Substitutions in a minibinder against a DjlA N-terminal domain-containing protein

The target is the co-chaperone DjlA N-terminal domain-containing protein from Sphingomonadales.

Target sequence: MGLFSNLMGRGLDAEVDKSTAVMIPMVAAMAADGNIDDDEIAQIRSICVWSPIYATNSRDQDTQIILRALRLVGDHGAEAACTKAAEVLSPALRETSFCFAARIVFADEHVGLREQKFLEDLIPLLGLDAGRARQIVEVVSIMQHPLNA

Starting minibinder: DDDDDDFDFDEDEFDPEDRKFFKFFKAFLKKIIRSLRRARGGGGGDDDDEDLFEYLNKLGIMSEDSFELFLAAYDEFSDSQKDSVRRVIRKARQ

All structures and binding outcomes here are computed predictions, and none is measured experimentally.

The first design makes F28L in the binder's first helix, where Phe28 packs against target Ile36 and Ile41. It is predicted to bind comparably to the parent sequence, the best design so far, and is not kept. Leu28 holds Ile36 but loses Ile41, while binder Phe24 and Phe25 gain contacts with Ile36 that may compensate.

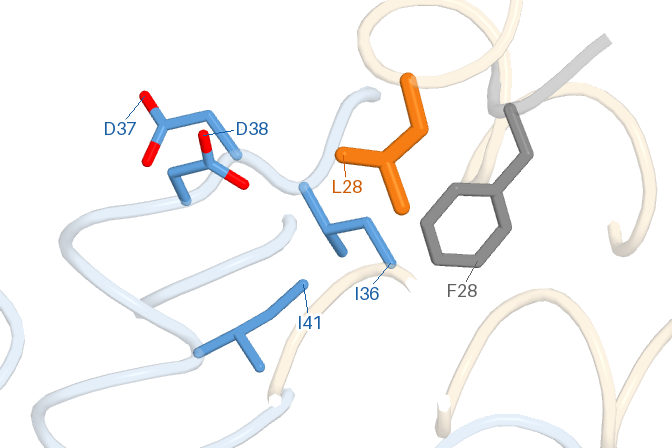
F28L near target Ile36, Asp38 and Ile41, with the old side chain gray, the new one orange and target residues blue. Here and below, any dashes link polar atoms that lie close in one sampled model; the text counts only contacts that most of the models share.

D18N, S63T and L69N come together. Binder Asp18 has no steady partner, loop residue Ser63 hydrogen-bonds through its backbone to target Asp38, and Leu69 in the third helix packs on target Ile66 and Leu67. The set hurts predicted binding badly and is dropped. No reliable pose emerges. A polar amide on a hydrophobic patch is a plausible cause, though Asn69 is not tested alone.

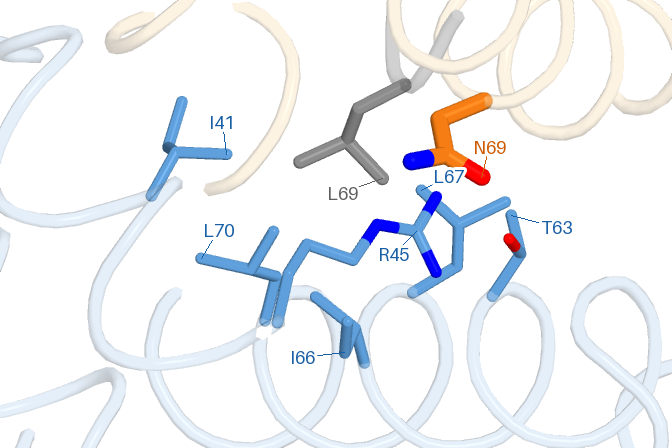
L69N laid onto the earlier design's pose, near target Ile41, Ile66 and Leu67.

K20R, F21I and A27G alter the first helix, where Lys20 contacts target Gly74 and Asp75, Phe21 lies against target Arg71, and Ala27 touches target Ile36. The model suggests that affinity stays where it was, so the parent sequence stands. All three new residues only graze the target, which suggests the original contacts contribute little.

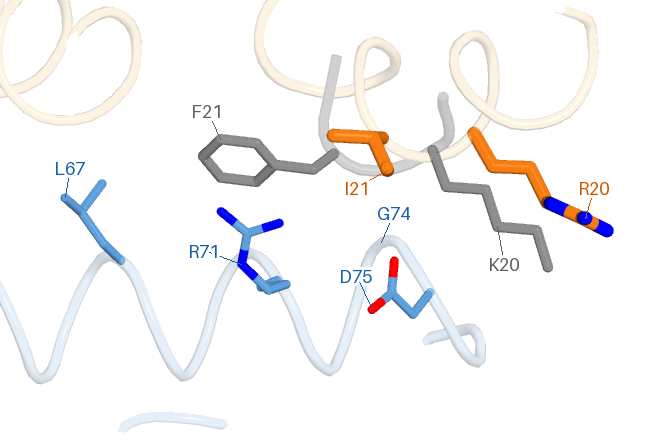
K20R and F21I near target Arg71, Gly74 and Asp75.

S63F replaces the binder's loop serine that rests against target Asp38. Predicted affinity is down, and the substitution is discarded. The complex has no dependable pose, perhaps because a bulky ring fits poorly where the backbone must approach a carboxylate.

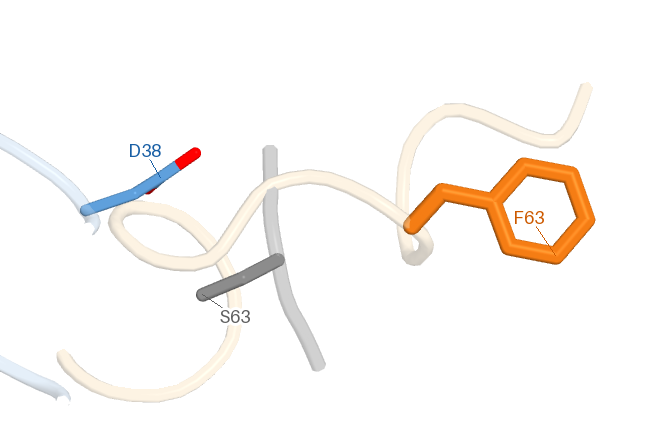
S63F laid onto the earlier design's pose, beside target Asp38.

The next design combines M62H, E76R and F77Y. Binder Met62 brushes target Asp38, Glu76 forms a salt bridge with target Arg71, and Phe77 has no lasting contact. Placed in the parent sequence, these shift predicted binding very unfavorably and are not retained. The pose becomes uncertain. Arg76 may repel target Arg71, but the other substitutions could contribute.

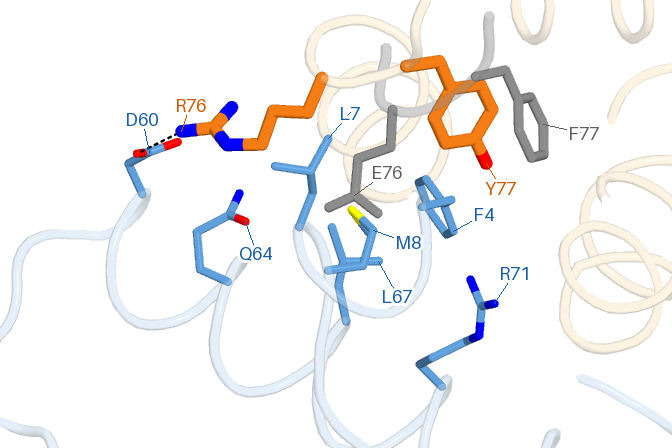
E76R and F77Y near target Phe4, Leu67 and Arg71.

E17K reverses the charge of a first-helix glutamate paired with target Arg10. Predicted affinity holds steady, and Glu17 stays. Lys17 only skims target Gly74 and Asp75, while binder Phe24 and Lys31 gain contacts elsewhere. The salt bridge appears dispensable.

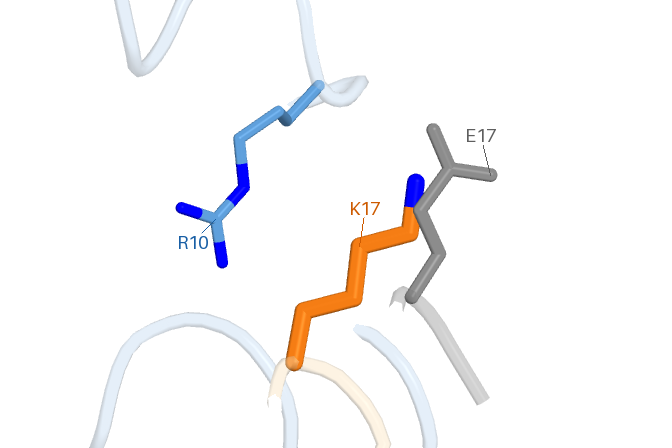
E17K beside target Arg10.

L69Y changes only the binder leucine that packs on target Ile66 and Leu67. This design is a far weaker predicted binder than the parent sequence and is set aside. It has no reliable pose. Together with the Asn69 design, this suggests a site that wants a nonpolar side chain of leucine's size and shape.

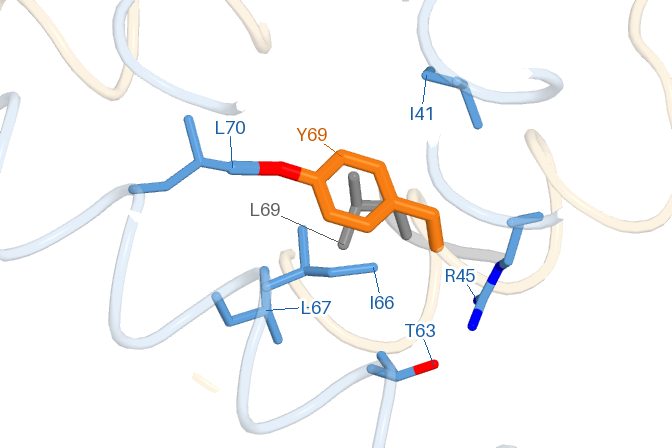
L69Y among target Ile41, Ile66, Leu67 and Leu70.

D75E lengthens an acidic side chain in the binder's third helix that has no steady target contact. It neither helps nor hurts predicted binding and is not adopted. Glu75 also finds no partner, probably because the position lies outside the interface.

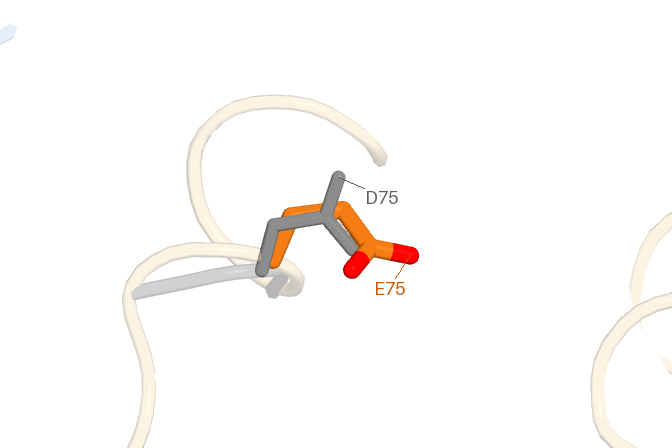
D75E, with no target residue close enough to draw.

D18K puts a positive charge at the binder's unpartnered first-helix aspartate. The model leaves affinity about where it was, and the parent sequence is unchanged. Lys18 sits near the like-charged target Arg71, a cost perhaps offset by a new hydrogen bond from binder Lys31 to the backbone of target Ile36.

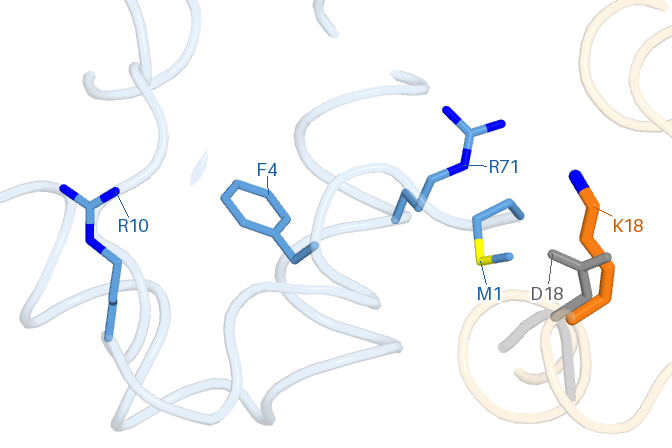
D18K near target Arg10 and Arg71.

D75S, E76A and S78D cover the end of the binder's third helix and the following loop, where only Glu76 has a steady contact, its salt bridge to target Arg71. Predicted affinity is flat, and the set is not kept. None of the new residues engages the target, so this bridge also seems expendable, and its loss alone is unlikely to explain the Arg76 design.

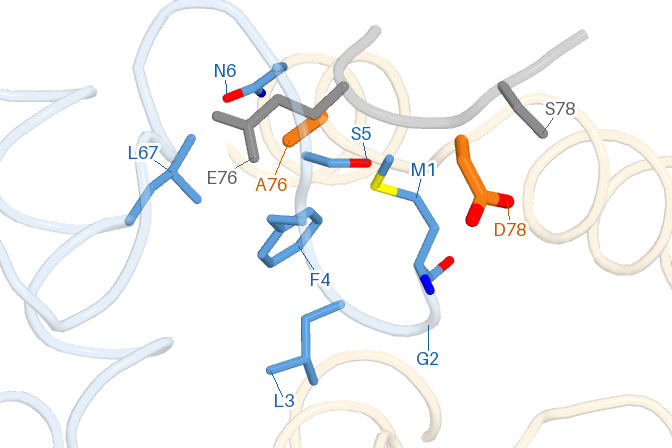
E76A and S78D near target Leu3, Phe4 and Leu67.

D18E extends the unpartnered binder Asp18 by one carbon. In the parent sequence it leaves predicted binding where it was, and it is not taken up. Glu18 makes no lasting contact, so the extra reach apparently offers nothing.

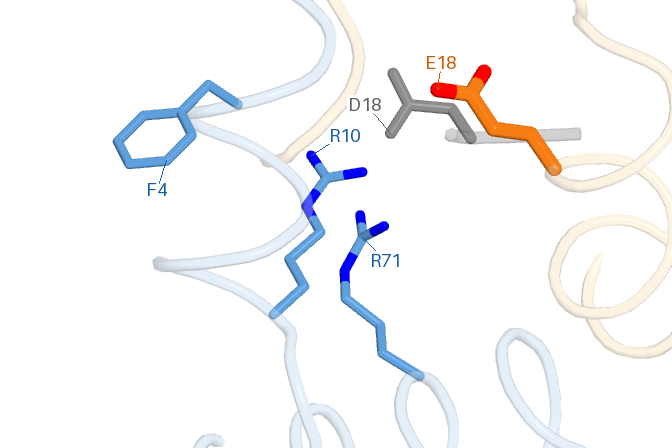
D18E near target Arg10 and Arg71.

E17N neutralizes the binder glutamate that pairs with target Arg10. Modelled affinity holds steady, and Glu17 remains. Asn17 just brushes target Asp75. Like Lys17, it suggests that charge matters little here.

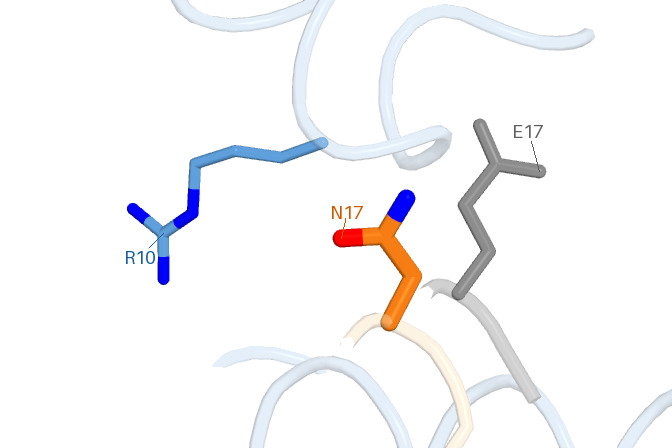
E17N beside target Arg10.

D65Y, L69I and E76N all fall in the binder's third helix. Asp65 packs on target Arg45 and pairs with target Arg59, Leu69 meets target Ile66 and Leu67, and Glu76 pairs with target Arg71. The design is a weaker predicted binder and is dropped. Tyr65 packs broadly, on target Ile41, Arg45, Arg59 and Ile66, but cannot form the salt bridge. Ile69 trades target Leu67 for Ile41, Asn76 hardly touches the target, and binder Phe28 loses Ile41. The added packing may not repay the lost charge pairing, though no single cause is isolated.

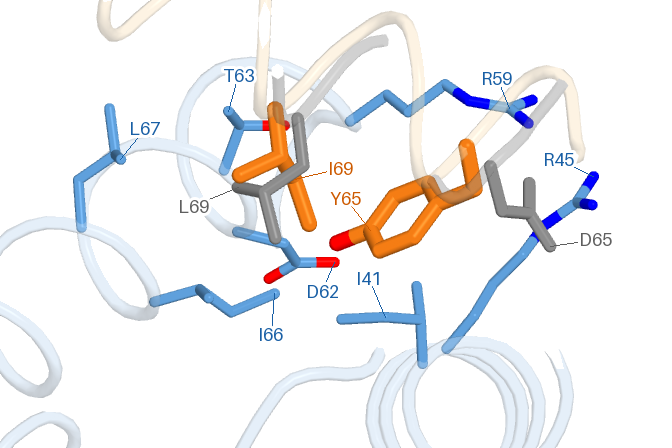
D65Y and L69I near target Ile41, Arg45, Arg59 and Ile66.

A27L enlarges the first-helix alanine that touches target Ile36. It helps predicted binding, and this design becomes the parent sequence. Leu27 spreads across Gly34, Asn35 and Ile36 in a target loop, probably burying surface that a methyl group cannot reach.

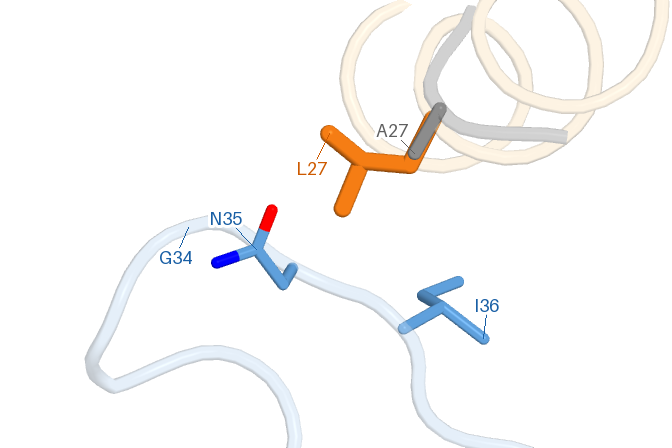
A27L beside target Gly34, Asn35 and Ile36.

D18N, K20G and F21L follow in the same helix. In the current parent sequence, Asp18 grazes target Arg10, Lys20 packs on target Asp75, and Phe21 on target Arg71. The model suggests much higher affinity, and all three are carried forward. Asn18 hydrogen-bonds to Arg71, the Gly20 backbone bonds to Asp75, and Leu21 packs on target Leu70 and Arg71. Binder Glu17 adds a backbone hydrogen bond to Arg71, and binder Lys23 bonds to the backbone of target Gly74. Smaller side chains may let the helices sit closer, but the credit belongs to the set.

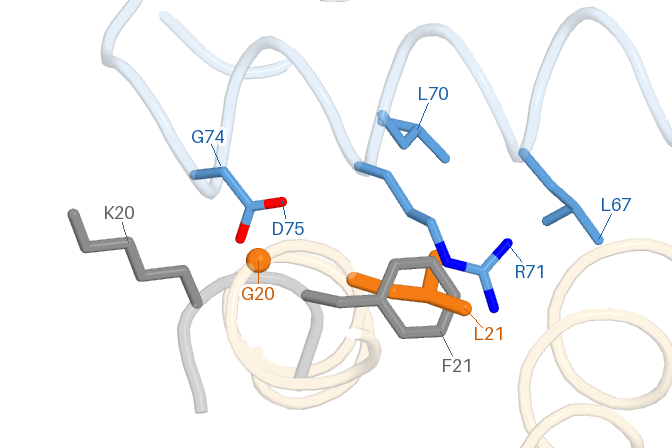
F21L and K20G near target Leu70, Arg71, Gly74 and Asp75.

N18Y, M62S and D65N replace binder residues that respectively hydrogen-bond to target Arg71, brush target Asp38 and form a salt bridge with target Arg59. Predicted affinity is sharply down, so the parent sequence stands. Tyr18 only skims Arg71, Ser62 has no partner, and Asn65 touches target Ile41 and keeps just a hydrogen bond to Arg59. Binder Glu17 loses its bond to Arg71, and Leu21 loses its packing. Weakening both helices' contacts at once probably explains the fall.

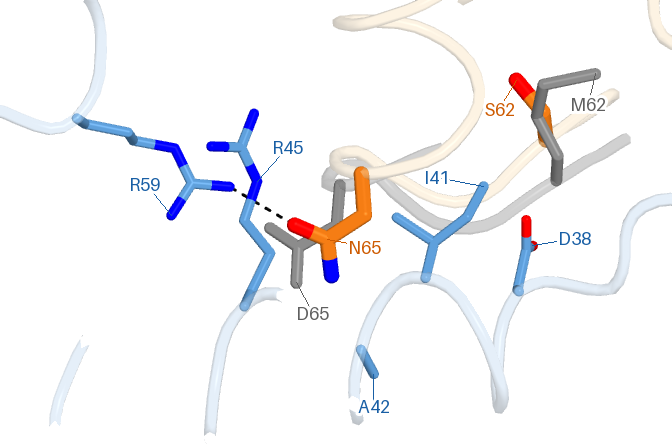
D65N and M62S near target Asp38, Ile41, Arg45 and Arg59.

N18W, K31H and D65Q change the binder's partners for target Arg71, Asp38 and Arg59, respectively. They shift predicted binding unfavorably and are not retained. Trp18 and His31 make no steady contact, and Gln65 packs on target Ala42 and Arg45 without a salt bridge. Binder Leu21 again loses its packing, hinting that a large ring at 18 displaces it, though two lost salt bridges could equally explain the outcome.

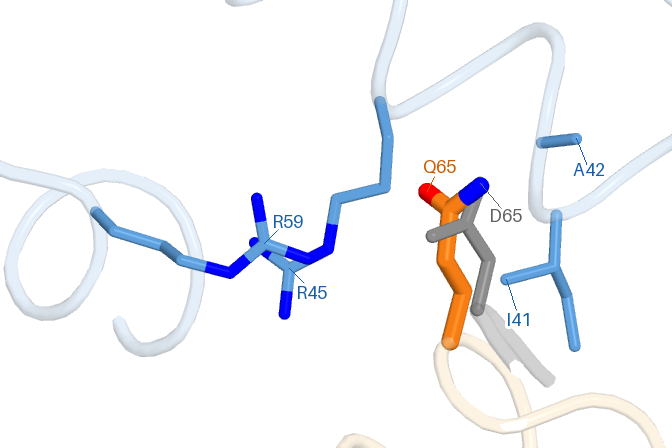
D65Q near target Ala42, Arg45 and Arg59.

P16N, L21I and F28M lie along the first helix. Pro16 grazes target Asp75, Leu21 packs on target Leu70 and Arg71, and Phe28 on target Ile36 and Ile41. Predicted affinity holds steady, and the set is not adopted. Asn16 has no partner, Ile21 keeps only Arg71, and Met28 touches both isoleucines lightly. A new salt bridge from binder Arg19 to target Asp75, plus contacts from binder Phe24 and Lys31 to Ile36, may compensate.

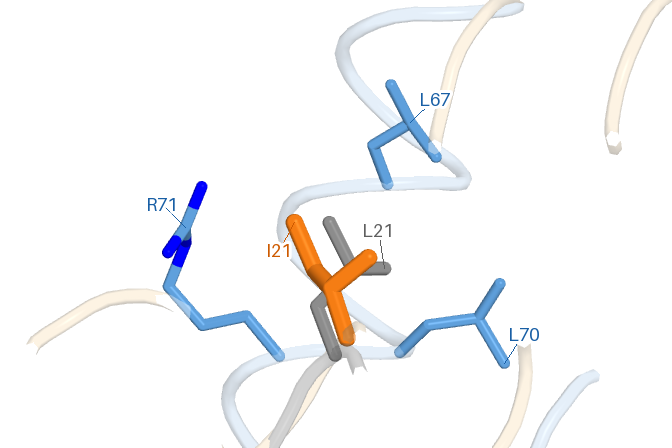
L21I near target Leu67, Leu70 and Arg71.

The best design overall carries D18N, K20G, F21L and A27L. It is predicted to bind far better than the start, with a confidently modelled interface.

Final minibinder: DDDDDDFDFDEDEFDPENRGLFKFFKLFLKKIIRSLRRARGGGGGDDDDEDLFEYLNKLGIMSEDSFELFLAAYDEFSDSQKDSVRRVIRKARQ

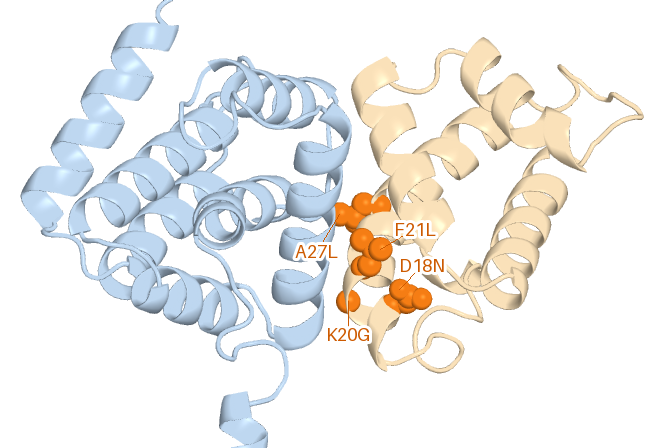
The final complex, with the target pale blue, the binder pale orange and side chains that differ from the start as orange spheres.

The predictions favor nonpolar side chains along the binder's first helix: Leu27 on the target loop around Ile36, Phe24 against target Leu70 and Val73, and a hydrophobic residue at 28, where leucine and methionine also appear tolerated. Asn18, Gly20 and Leu21 are favored as a group against target Leu70, Arg71 and Asp75. Elsewhere, the modelled interface rests on binder Leu69 against target Ile41 and Ile66, on Ser63, Ser66 and Lys31 around target Asp38, and on acidic Asp65 and Glu68 facing target Arg45 and Arg59.

The clearest things to avoid are tyrosine at binder position 69 and phenylalanine at 63, each of which lowers predicted binding alone. Neutral residues at 65, large aromatics at 18 and arginine at 76 also look unfavorable, though they appear only alongside other substitutions. Binder position 75 and the salt bridges from Glu17 and Glu76 seem to matter little in the starting design.